Student: The target is SsgA, a sporulation and cell division protein from Streptomyces: MPQHPVAPLPAPRVLTRPMAMELLTPDVAVRIDTTVGYDSRDPHALSIAFHLLGEDTVVWRVDREMILTGSLQPAGDGEVRLRPAPDGGLLLRLGRAGQRAVVRCEQEALGRFVRDTFVLVPQGTEERHIDWGPLLASLRR

The starting binder is a nanobody: QVQLVESGGALVQPGGSLRLSCAASGFTLSNYNMRWYRQAPGKEREWVAGMAPGGFFTSYEDSVKGRFTISRDDARNTVYLQMNSLKPEDTAVYYCNVNIRKEYWGQGTQVTVSS

Folding the sequences together gives this model.
Amino acid sequence: MPQHPVAPLPAPRVLTRPMAMELLTPDVAVRIDTTVGYDSRDPHALSIAFHLLGEDTVVWRVDREMILTGSLQPAGDGEVRLRPAPDGGLLLRLGRAGQRAVVRCEQEALGRFVRDTFVLVPQGTEERHIDWGPLLASLRR
Amino acid sequence: QVQLVESGGALVQPGGSLRLSCAASGFTLSNYNMRWYRQAPGKEREWVAGMAPGGFFTSYEDSVKGRFTISRDDARNTVYLQMNSLKPEDTAVYYCNVNIRKEYWGQGTQVTVSS
């Protein structure tokens, strides 16, 4: 059975953007600086790097479509859940019971970033950007 | 003044189709998340479909996926809900929604699916 030719992987594309968010505690909302990132080699996900004053940076990987779905109605399960805020923002609940954080961001800012990732890697074309070679090589060991 | 006015609700037979309209005024529709909700008798209002700003992304409640389509006409500042293969359980008042620092709702339009 003849194989179809394998198309070359597209050149990697990377986007990053600083973004302020708010960590919500029972008493106060605390401003937190983040860097939101996207790498076309991991085409389904954004990285959100939380720059905590006096602490190591914490990075969360979040599905880019879940961000859009979560802007429209509650989405996600497990350690990452998103929902619209009553004031028009977006709420991110990260972690498990007992070690959970709730973060608020502006839907417009994060939504624009996600939109930009779909310009780079359109919906339904993600497979064209994934190099399965390393995984396949590791399975032969 | 932000206003949403739904129309197009009707009595239809199972398997039929309807298109609902939500005419928006007081804001530019394409700049905001637009949502459709519905409320059946004796039930809580539930989300049905939504569209992100610019229309590049849409999402649907599982029971309507493949049957309902949200769309918009920027020139008319109107969002639509095309409903195909209607079932009796789709019977409800359908509402359009936007959040611009607070929630805004239309008055609703009644859809009844019955033999």
């Amino acid at each position: 059975m003849p194989q179809h030719p394998v198309a070359p992987l597209p050149a990697p594309r990377v986007l990053t953007r600083p973004m302020a968010m708010e960590l919500l505690t029972p008493d106060v909302a605390v401003r937190i600086d983040t860097t939101v990132g996207y790498d076309s080699r991991d085409p389904h996900a954004l990285s959100i790097a939380f720059h905590l004053l006096g602490e190591d940076t914490v990075v969360w990987r979040v599905d880019r479509e879940m961000i859009l779905t979560g802007s429209l109605q509650p989405a996600g399960d497990g350690e990452v859940r998103l929902r619209p805020a009553p004031d028009g923002g977006l709420l991110l609940r990260l972690g498990r019971a007992g070690q959970r954080a709730v973060v608020r961001c502006e839907q417009e800012a994060l939504g624009r970033f996600v939109r930009d990732t779909f310009v780079l890697v359109p919906q339904g074309t993600e497979e064209r950007h994934i190099d399965w070679g390393p995984l396949l090589a590791s399975l032969r060991r | 003044q932000v206003q949403l006015v739904e129309s197009g609700g009707a009595l239809v037979q199972p398997g039929g189709s309807l298109r609902l309209s939500c005419a928006a005024s007081g804001f530019t529709l394409s700049n905001y998340n637009m949502r459709w909700y519905r409320q059946a008798p004796g039930k809580e209002r539930e989300w049905v479909a939504g569209m992100a700003p610019g229309g590049f992304f849409t999402s649907y409640e599982d029971s309507v996926k493949g049957r309902f389509t949200i769309s918009r006409d920027d020139a008319r500042n109107t969002v639509y809900l095309q409903m195909n293969s209607l079932k009796p359980e789709d019977t409800a008042v359908y509402y359009c929604n936007v959040n611009i620092r607070k929630e805004y709702w239309g008055q609703g339009t009644q859809v009844t699916v019955s033999s």

With residues numbered sequentially along each chain, how does it sit?

Tutor: The binder's Phe56 and Phe57, in CDR2, rest on a helical surface, both against target Leu68, with Phe56 also reaching Arg115 and Phe57 reaching Leu72. In CDR1, Asn33 and Arg35 contact target Leu72 and hydrogen-bond to the backbone there or at Ser71; Asn33 also bonds to Gln107. Framework Trp47 leans on target Gln73, and Asn99 in CDR3 bonds to the backbone of target Pro86. All structures and outcomes here are predicted, and no binding is measured.

Student: Binder Arg35 and Asn99 make those backbone bonds, while Ser59 grazes target Thr69 and Leu72. After R35Q, S59N and N99R, does binding go down?

Tutor: Yes, predicted binding falls sharply, with no reliable pose. Glutamine may be too short to replace Arg35, or arginine too bulky at 99, but the substitutions cannot be judged separately.

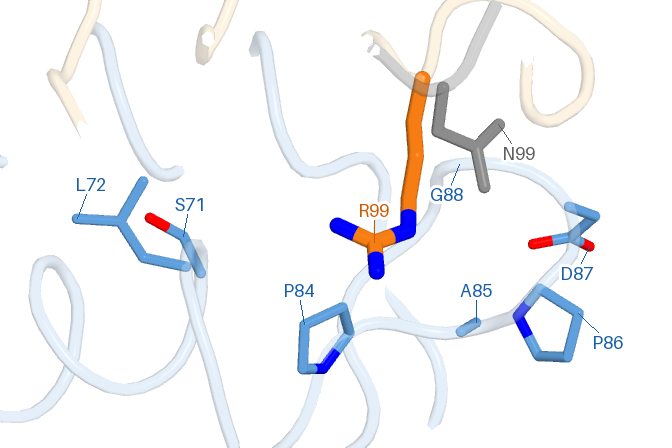
N99R near target Pro84 to Gly88, with the old side chain gray, the new one orange and target residues blue. Throughout, dashed lines are the polar contacts of just the one model drawn; the text counts only contacts that most of the models share.

Student: Binder Gly50 brushes target Leu72, as does Ser59, and Phe56 meets Leu68 and Arg115. What do G50S, F56Y and S59D do to engagement?

Tutor: Probably much weaker engagement: the model cannot place the binder confidently. Each substitution adds polarity near the target's leucines, where shedding water may cost more than it returns.

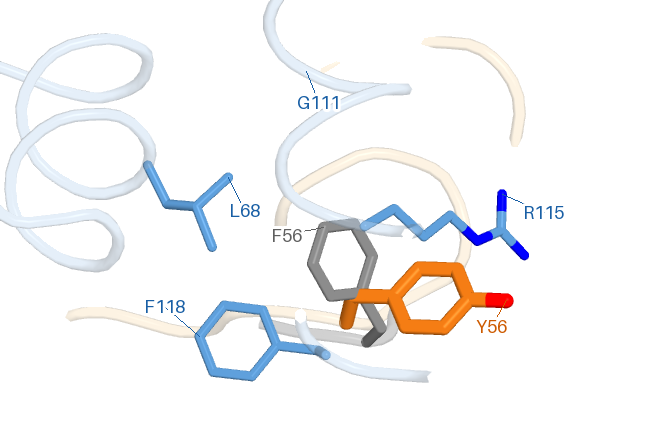
F56Y, laid onto the earlier design's pose, with target Leu68, Arg115 and Phe118.

Student: Both binder phenylalanines cover target Leu68. Would F56Y with F57K hurt the grip?

Tutor: Yes, it is predicted to weaken binding greatly, leaving no dependable pose. Lysine puts a charge where a ring covered leucines, a plausible cause, though the tyrosine may contribute.

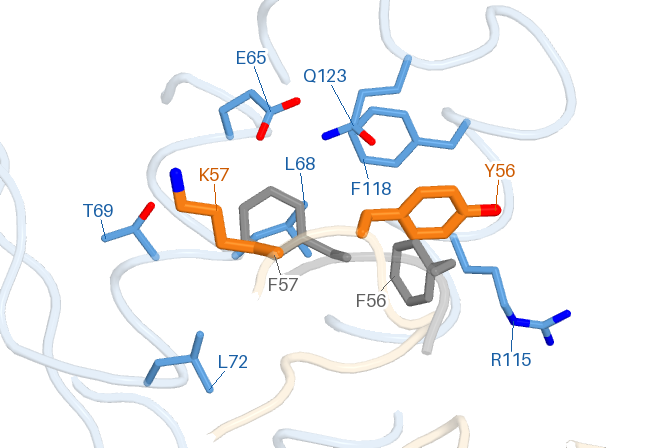
F56Y and F57K with target Leu68, Leu72 and Arg115.

Student: Is F56S with S59Q favourable, given binder Phe56 against target Leu68 and Arg115, and Ser59 just reaching Thr69 and Leu72?

Tutor: No, strongly unfavourable in the prediction, and the placement becomes uncertain. Serine probably cannot cover the surface the ring did, although glutamine's effect is mixed in.

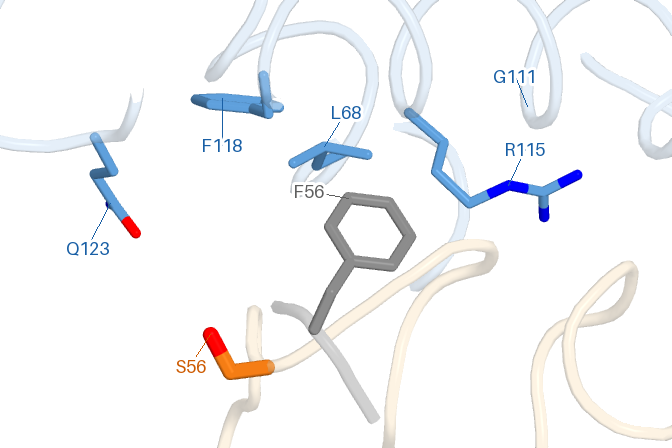
F56S with target Leu68, Arg115 and Phe118.

Student: Binder Arg101, in CDR3, lightly touches target Pro86 and Asp87. After R101K, does binding drop?

Tutor: No, predicted binding rises instead, and this variant becomes the current lead. Lysine keeps the positive charge near Asp87 and the same light touch, so the contacts don't explain the gain.

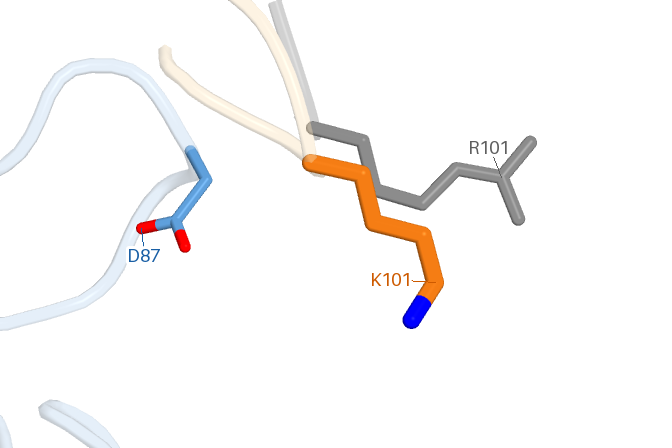
R101K beside target Asp87.

Student: In the current lead, binder Phe56 lies against target Leu68, Arg115 and Phe118. What do you predict for F56W?

Tutor: Probably weaker engagement, so Phe56 stays. Tryptophan meets the same residues. Its larger ring may fit less comfortably in these surroundings, but the contacts show no clear cause.

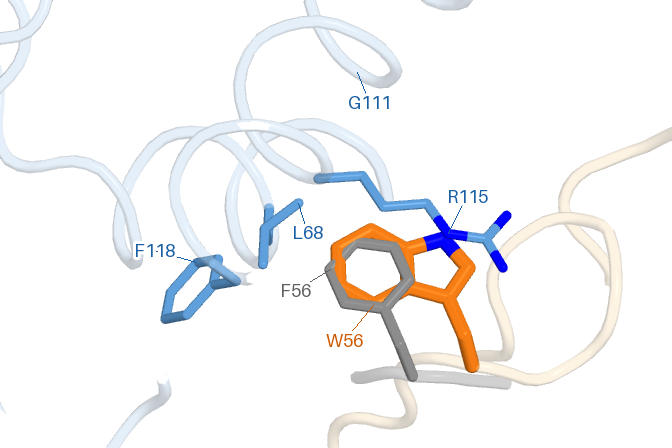
F56W with target Leu68, Arg115 and Phe118.

Student: Binder Gly55 has no lasting contact, Lys101 skims target Pro86 and Asp87, and Lys102 skims Pro86. Would G55S, K101R and K102Q hurt?

Tutor: Yes, modelled binding weakens. Those positions keep much the same contacts, and binder Asn33 even gains a hydrogen bond to target Ser71. Undoing the earlier lysine substitution may account for part of the loss.

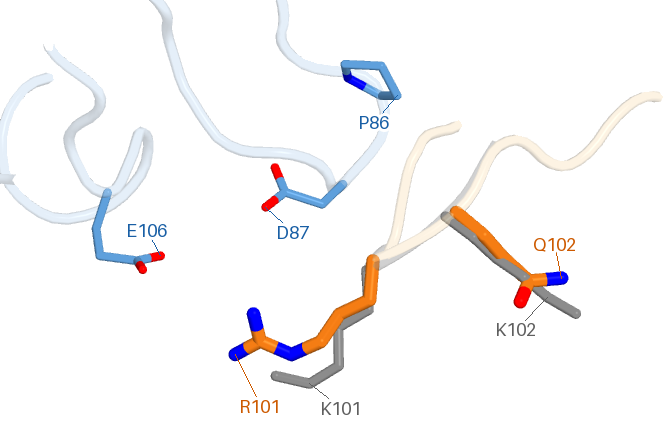
K101R and K102Q with target Pro86, Asp87 and Glu106.

Student: Binder Asn33 touches target Leu72 and hydrogen-bonds to Gln107 and the Ser71 backbone. Is N33D favourable?

Tutor: No, it is predicted to be unfavourable. Aspartate still meets Leu72 but loses the hydrogen bonds. Asparagine's amide can donate to a backbone carbonyl, whereas a carboxylate only accepts, which likely explains why a similar shape is not enough.

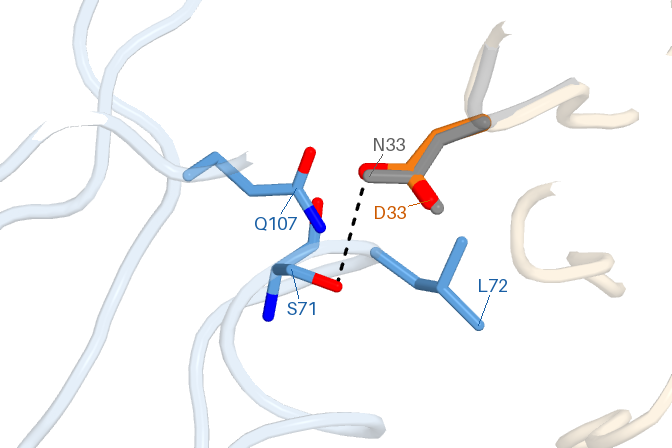
N33D with target Ser71, Leu72 and Gln107.

Student: Binder Gly50 grazes target Leu72, and Phe57 now lies against Glu65, Leu68 and Leu72. After G50T and F57H, does binding go down?

Tutor: Yes, steeply in the prediction, with no trustworthy pose. Histidine is a more polar cover for the leucines, and threonine may crowd the space glycine left. Either could be responsible.

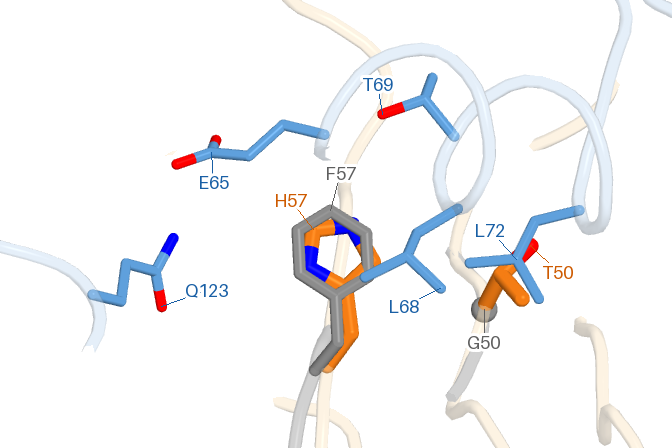
F57H and G50T, laid onto the earlier design's pose, with target Glu65, Leu68 and Leu72.

Student: Binder Ala52 and Ser59 just reach target Leu72, while Phe56 covers Leu68, Arg115 and Phe118. What follows from A52F, F56E and S59H?

Tutor: Probably far weaker engagement, and the model finds no convincing placement. Glutamate might seem a partner for Arg115, but it also brings charge to a greasy surface. The rings added at 52 and 59 could crowd the interface too.

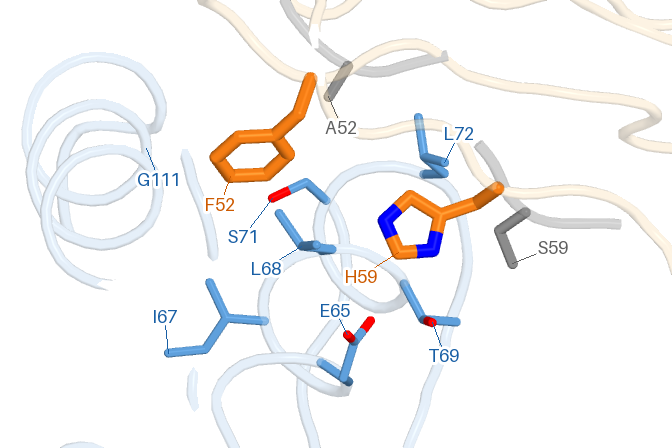
A52F and S59H with target Leu68, Thr69 and Leu72.

Student: In the current lead, binder Asn99 hydrogen-bonds to the backbone of target Ala85, Pro86 and Gly88, and rests against Gly88. Would N99L hurt the grip?

Tutor: Yes, it is expected to weaken binding. Leucine keeps only the Gly88 contact, and binder Arg35 loses its bond to the target's Ser71 backbone. Here leucine seems to give up polar bonds without finding new packing.

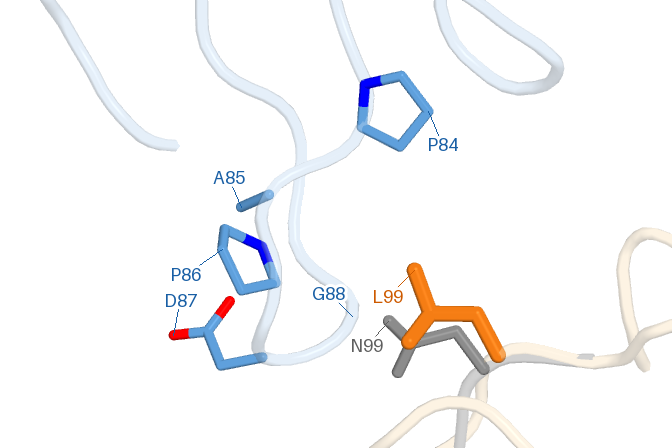
N99L with target Pro84 to Gly88.

Student: Binder Asn31 makes no steady contact, Ala52 brushes target Leu72, and Phe56 meets Leu68, Arg115 and Phe118. Are N31S, A52L and F56W favourable together?

Tutor: Yes, predicted to be favourable, and all are carried into the current lead. Ser31 stays clear of the target. Leu52 nestles against target Leu68 and Leu72, Trp56 meets Leu68 and Arg115, and binder Phe57 gains Thr69. Since F56W alone was a loss, its companions evidently matter. Leucine filling space that alanine left is an attractive explanation, but it is not isolated.

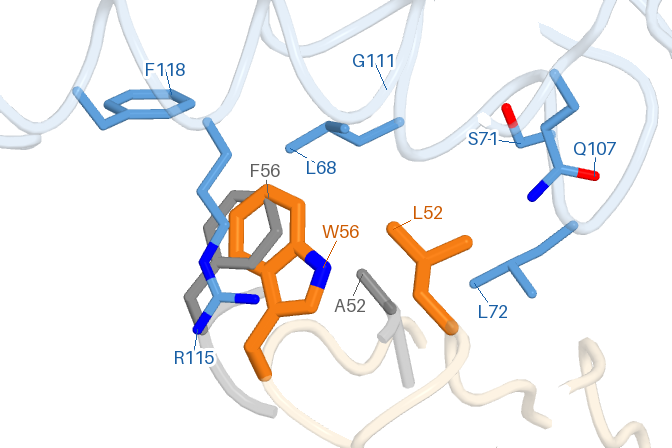
F56W and A52L with target Leu68, Leu72 and Arg115.

Student: With binder Leu52 now against target Leu68 and Leu72, does binding fall after L52E?

Tutor: Yes, predicted binding falls heavily and no credible pose remains. This single substitution is informative: glutamate probably cannot bear having its charge buried between leucines.

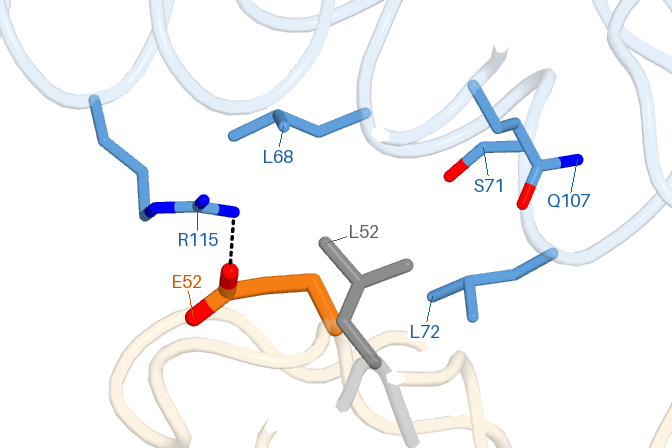
L52E with target Leu68, Leu72 and Arg115.

Student: Binder Lys102 only skims target Pro86. What is the consequence of K102Y?

Tutor: Probably weaker engagement. Tyrosine also merely skims Pro86, while binder Asn99 trades its hydrogen bond to that residue's backbone for simple packing. The ring may disturb CDR3 without gaining a useful contact itself.

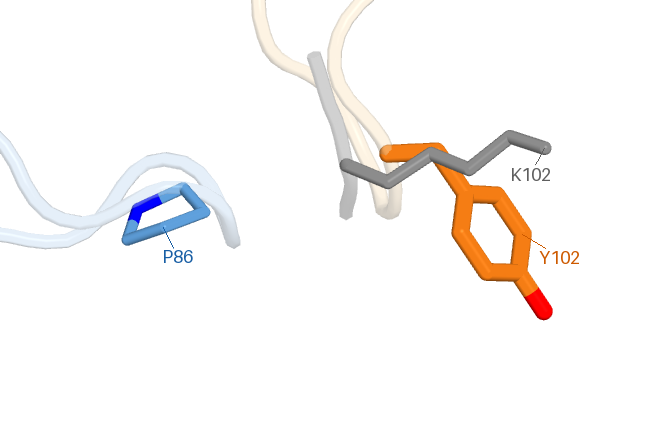
K102Y beside target Pro86.

Student: In this lead, binder Asn99 bonds to the target backbone only at Pro86. Would N99L hurt now?

Tutor: No, predicted binding holds about steady, and the lead is unchanged. Leucine again sits against target Gly88, and binder Arg35 again loses its Ser71 bond. Asparagine has less hydrogen bonding to give up here, which may explain the milder result.

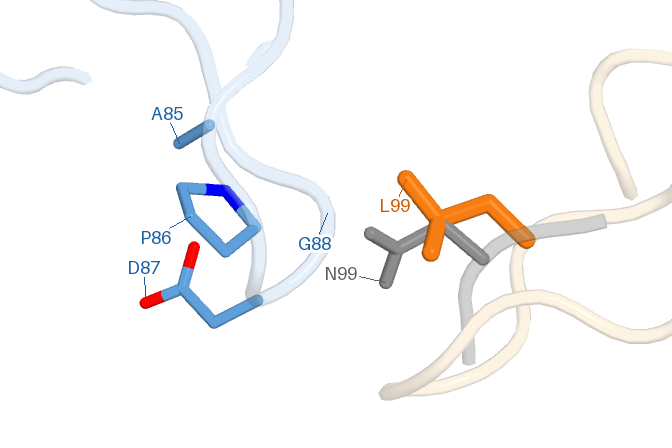
N99L with target Ala85 to Gly88.

Student: Is K102R favourable, where the binder's lysine just brushes target Pro86?

Tutor: It is neutral in the prediction, so Lys102 stays. Arginine keeps both the charge and the glancing contact, and the two appear interchangeable here.

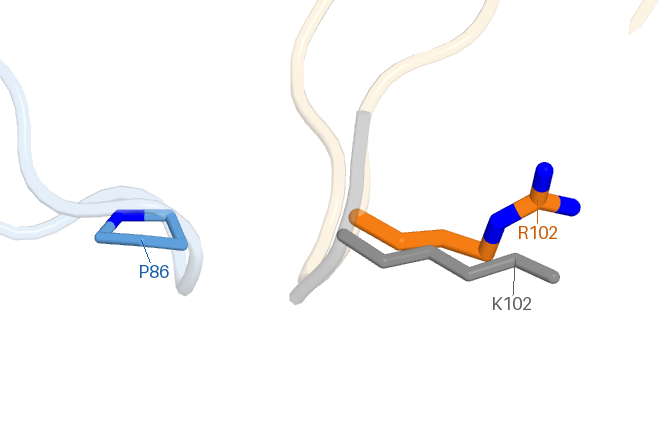
K102R beside target Pro86.

Student: Binder Leu29, in CDR1, has no lasting target contact, and Asn99 bonds to the backbone of target Pro86. After L29F with N99L, does binding go down?

Tutor: No, predicted binding goes up, and this becomes the current lead. Leu99 now lies along the target strand at Pro84, Ala85 and Pro86. Binder Ile100 forms a backbone-to-backbone hydrogen bond with target Asp87, Lys101 makes a salt bridge to it, and Trp56 reaches Phe118. Binder Arg35 loses its bond to target Ser71, and Leu52 its contact with Leu68.

Because N99L alone was neutral in the same background, L29F makes the difference, although Phe29 has no steady target contact. It may reposition CDR3 from within the nanobody. Whether it would help without Leu99 is unknown.

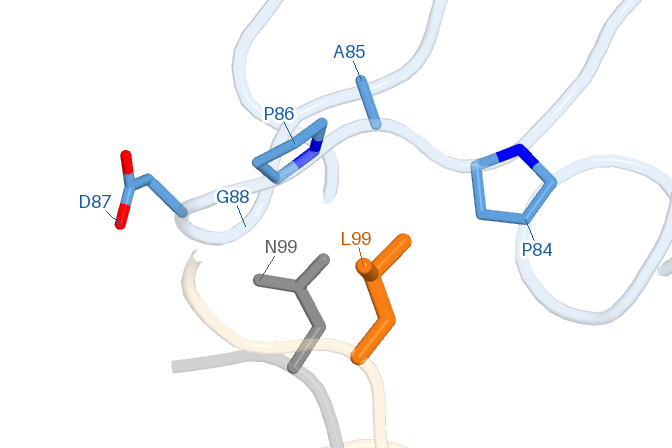
N99L with target Pro84 to Gly88.

Student: Which design is best overall?

Tutor: That one, carrying L29F, N31S, A52L, F56W, N99L and R101K. It is predicted to bind far better than the start, with a confidently modelled interface.

Its sequence is: QVQLVESGGALVQPGGSLRLSCAASGFTFSSYNMRWYRQAPGKEREWVAGMLPGGWFTSYEDSVKGRFTISRDDARNTVYLQMNSLKPEDTAVYYCNVLIKKEYWGQGTQVTVSS

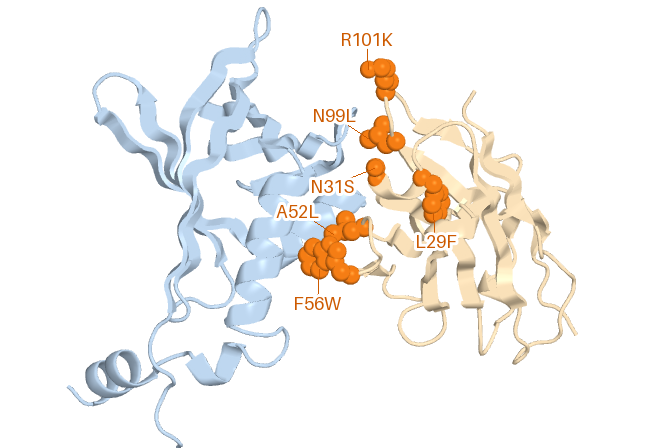
The whole final complex, with the target pale blue, the binder pale orange and side chains that differ from the start as orange spheres.

Student: What does this target want from a binder?

Tutor: The predictions favor a hydrophobic cover over its helical patch of Leu68, Leu72 and Phe118, beside Arg115. That means leucine at binder position 52, phenylalanine at 57 and an aromatic ring at 56, with tryptophan favored only alongside Leu52 and Ser31. Next to this patch, they favor Asn33 as a hydrogen-bonding partner for target Ser71 and Gln107. Binder Arg35 and Trp47 remain against target Leu72 and Gln73, though neither is varied alone.

At the target's Pro84 to Asp87 stretch, they favor binder Leu99 when accompanied by Phe29, the Ile100 backbone against Asp87, and lysine at 101 to pair with its charge. Position 102 takes lysine or arginine better than tyrosine.

The predictions argue against acidic residues at binder positions 33 and 52. They also disfavor small, charged or more polar replacements at 56 and 57, and changes at 50 and 59, although that evidence comes only from combined substitutions.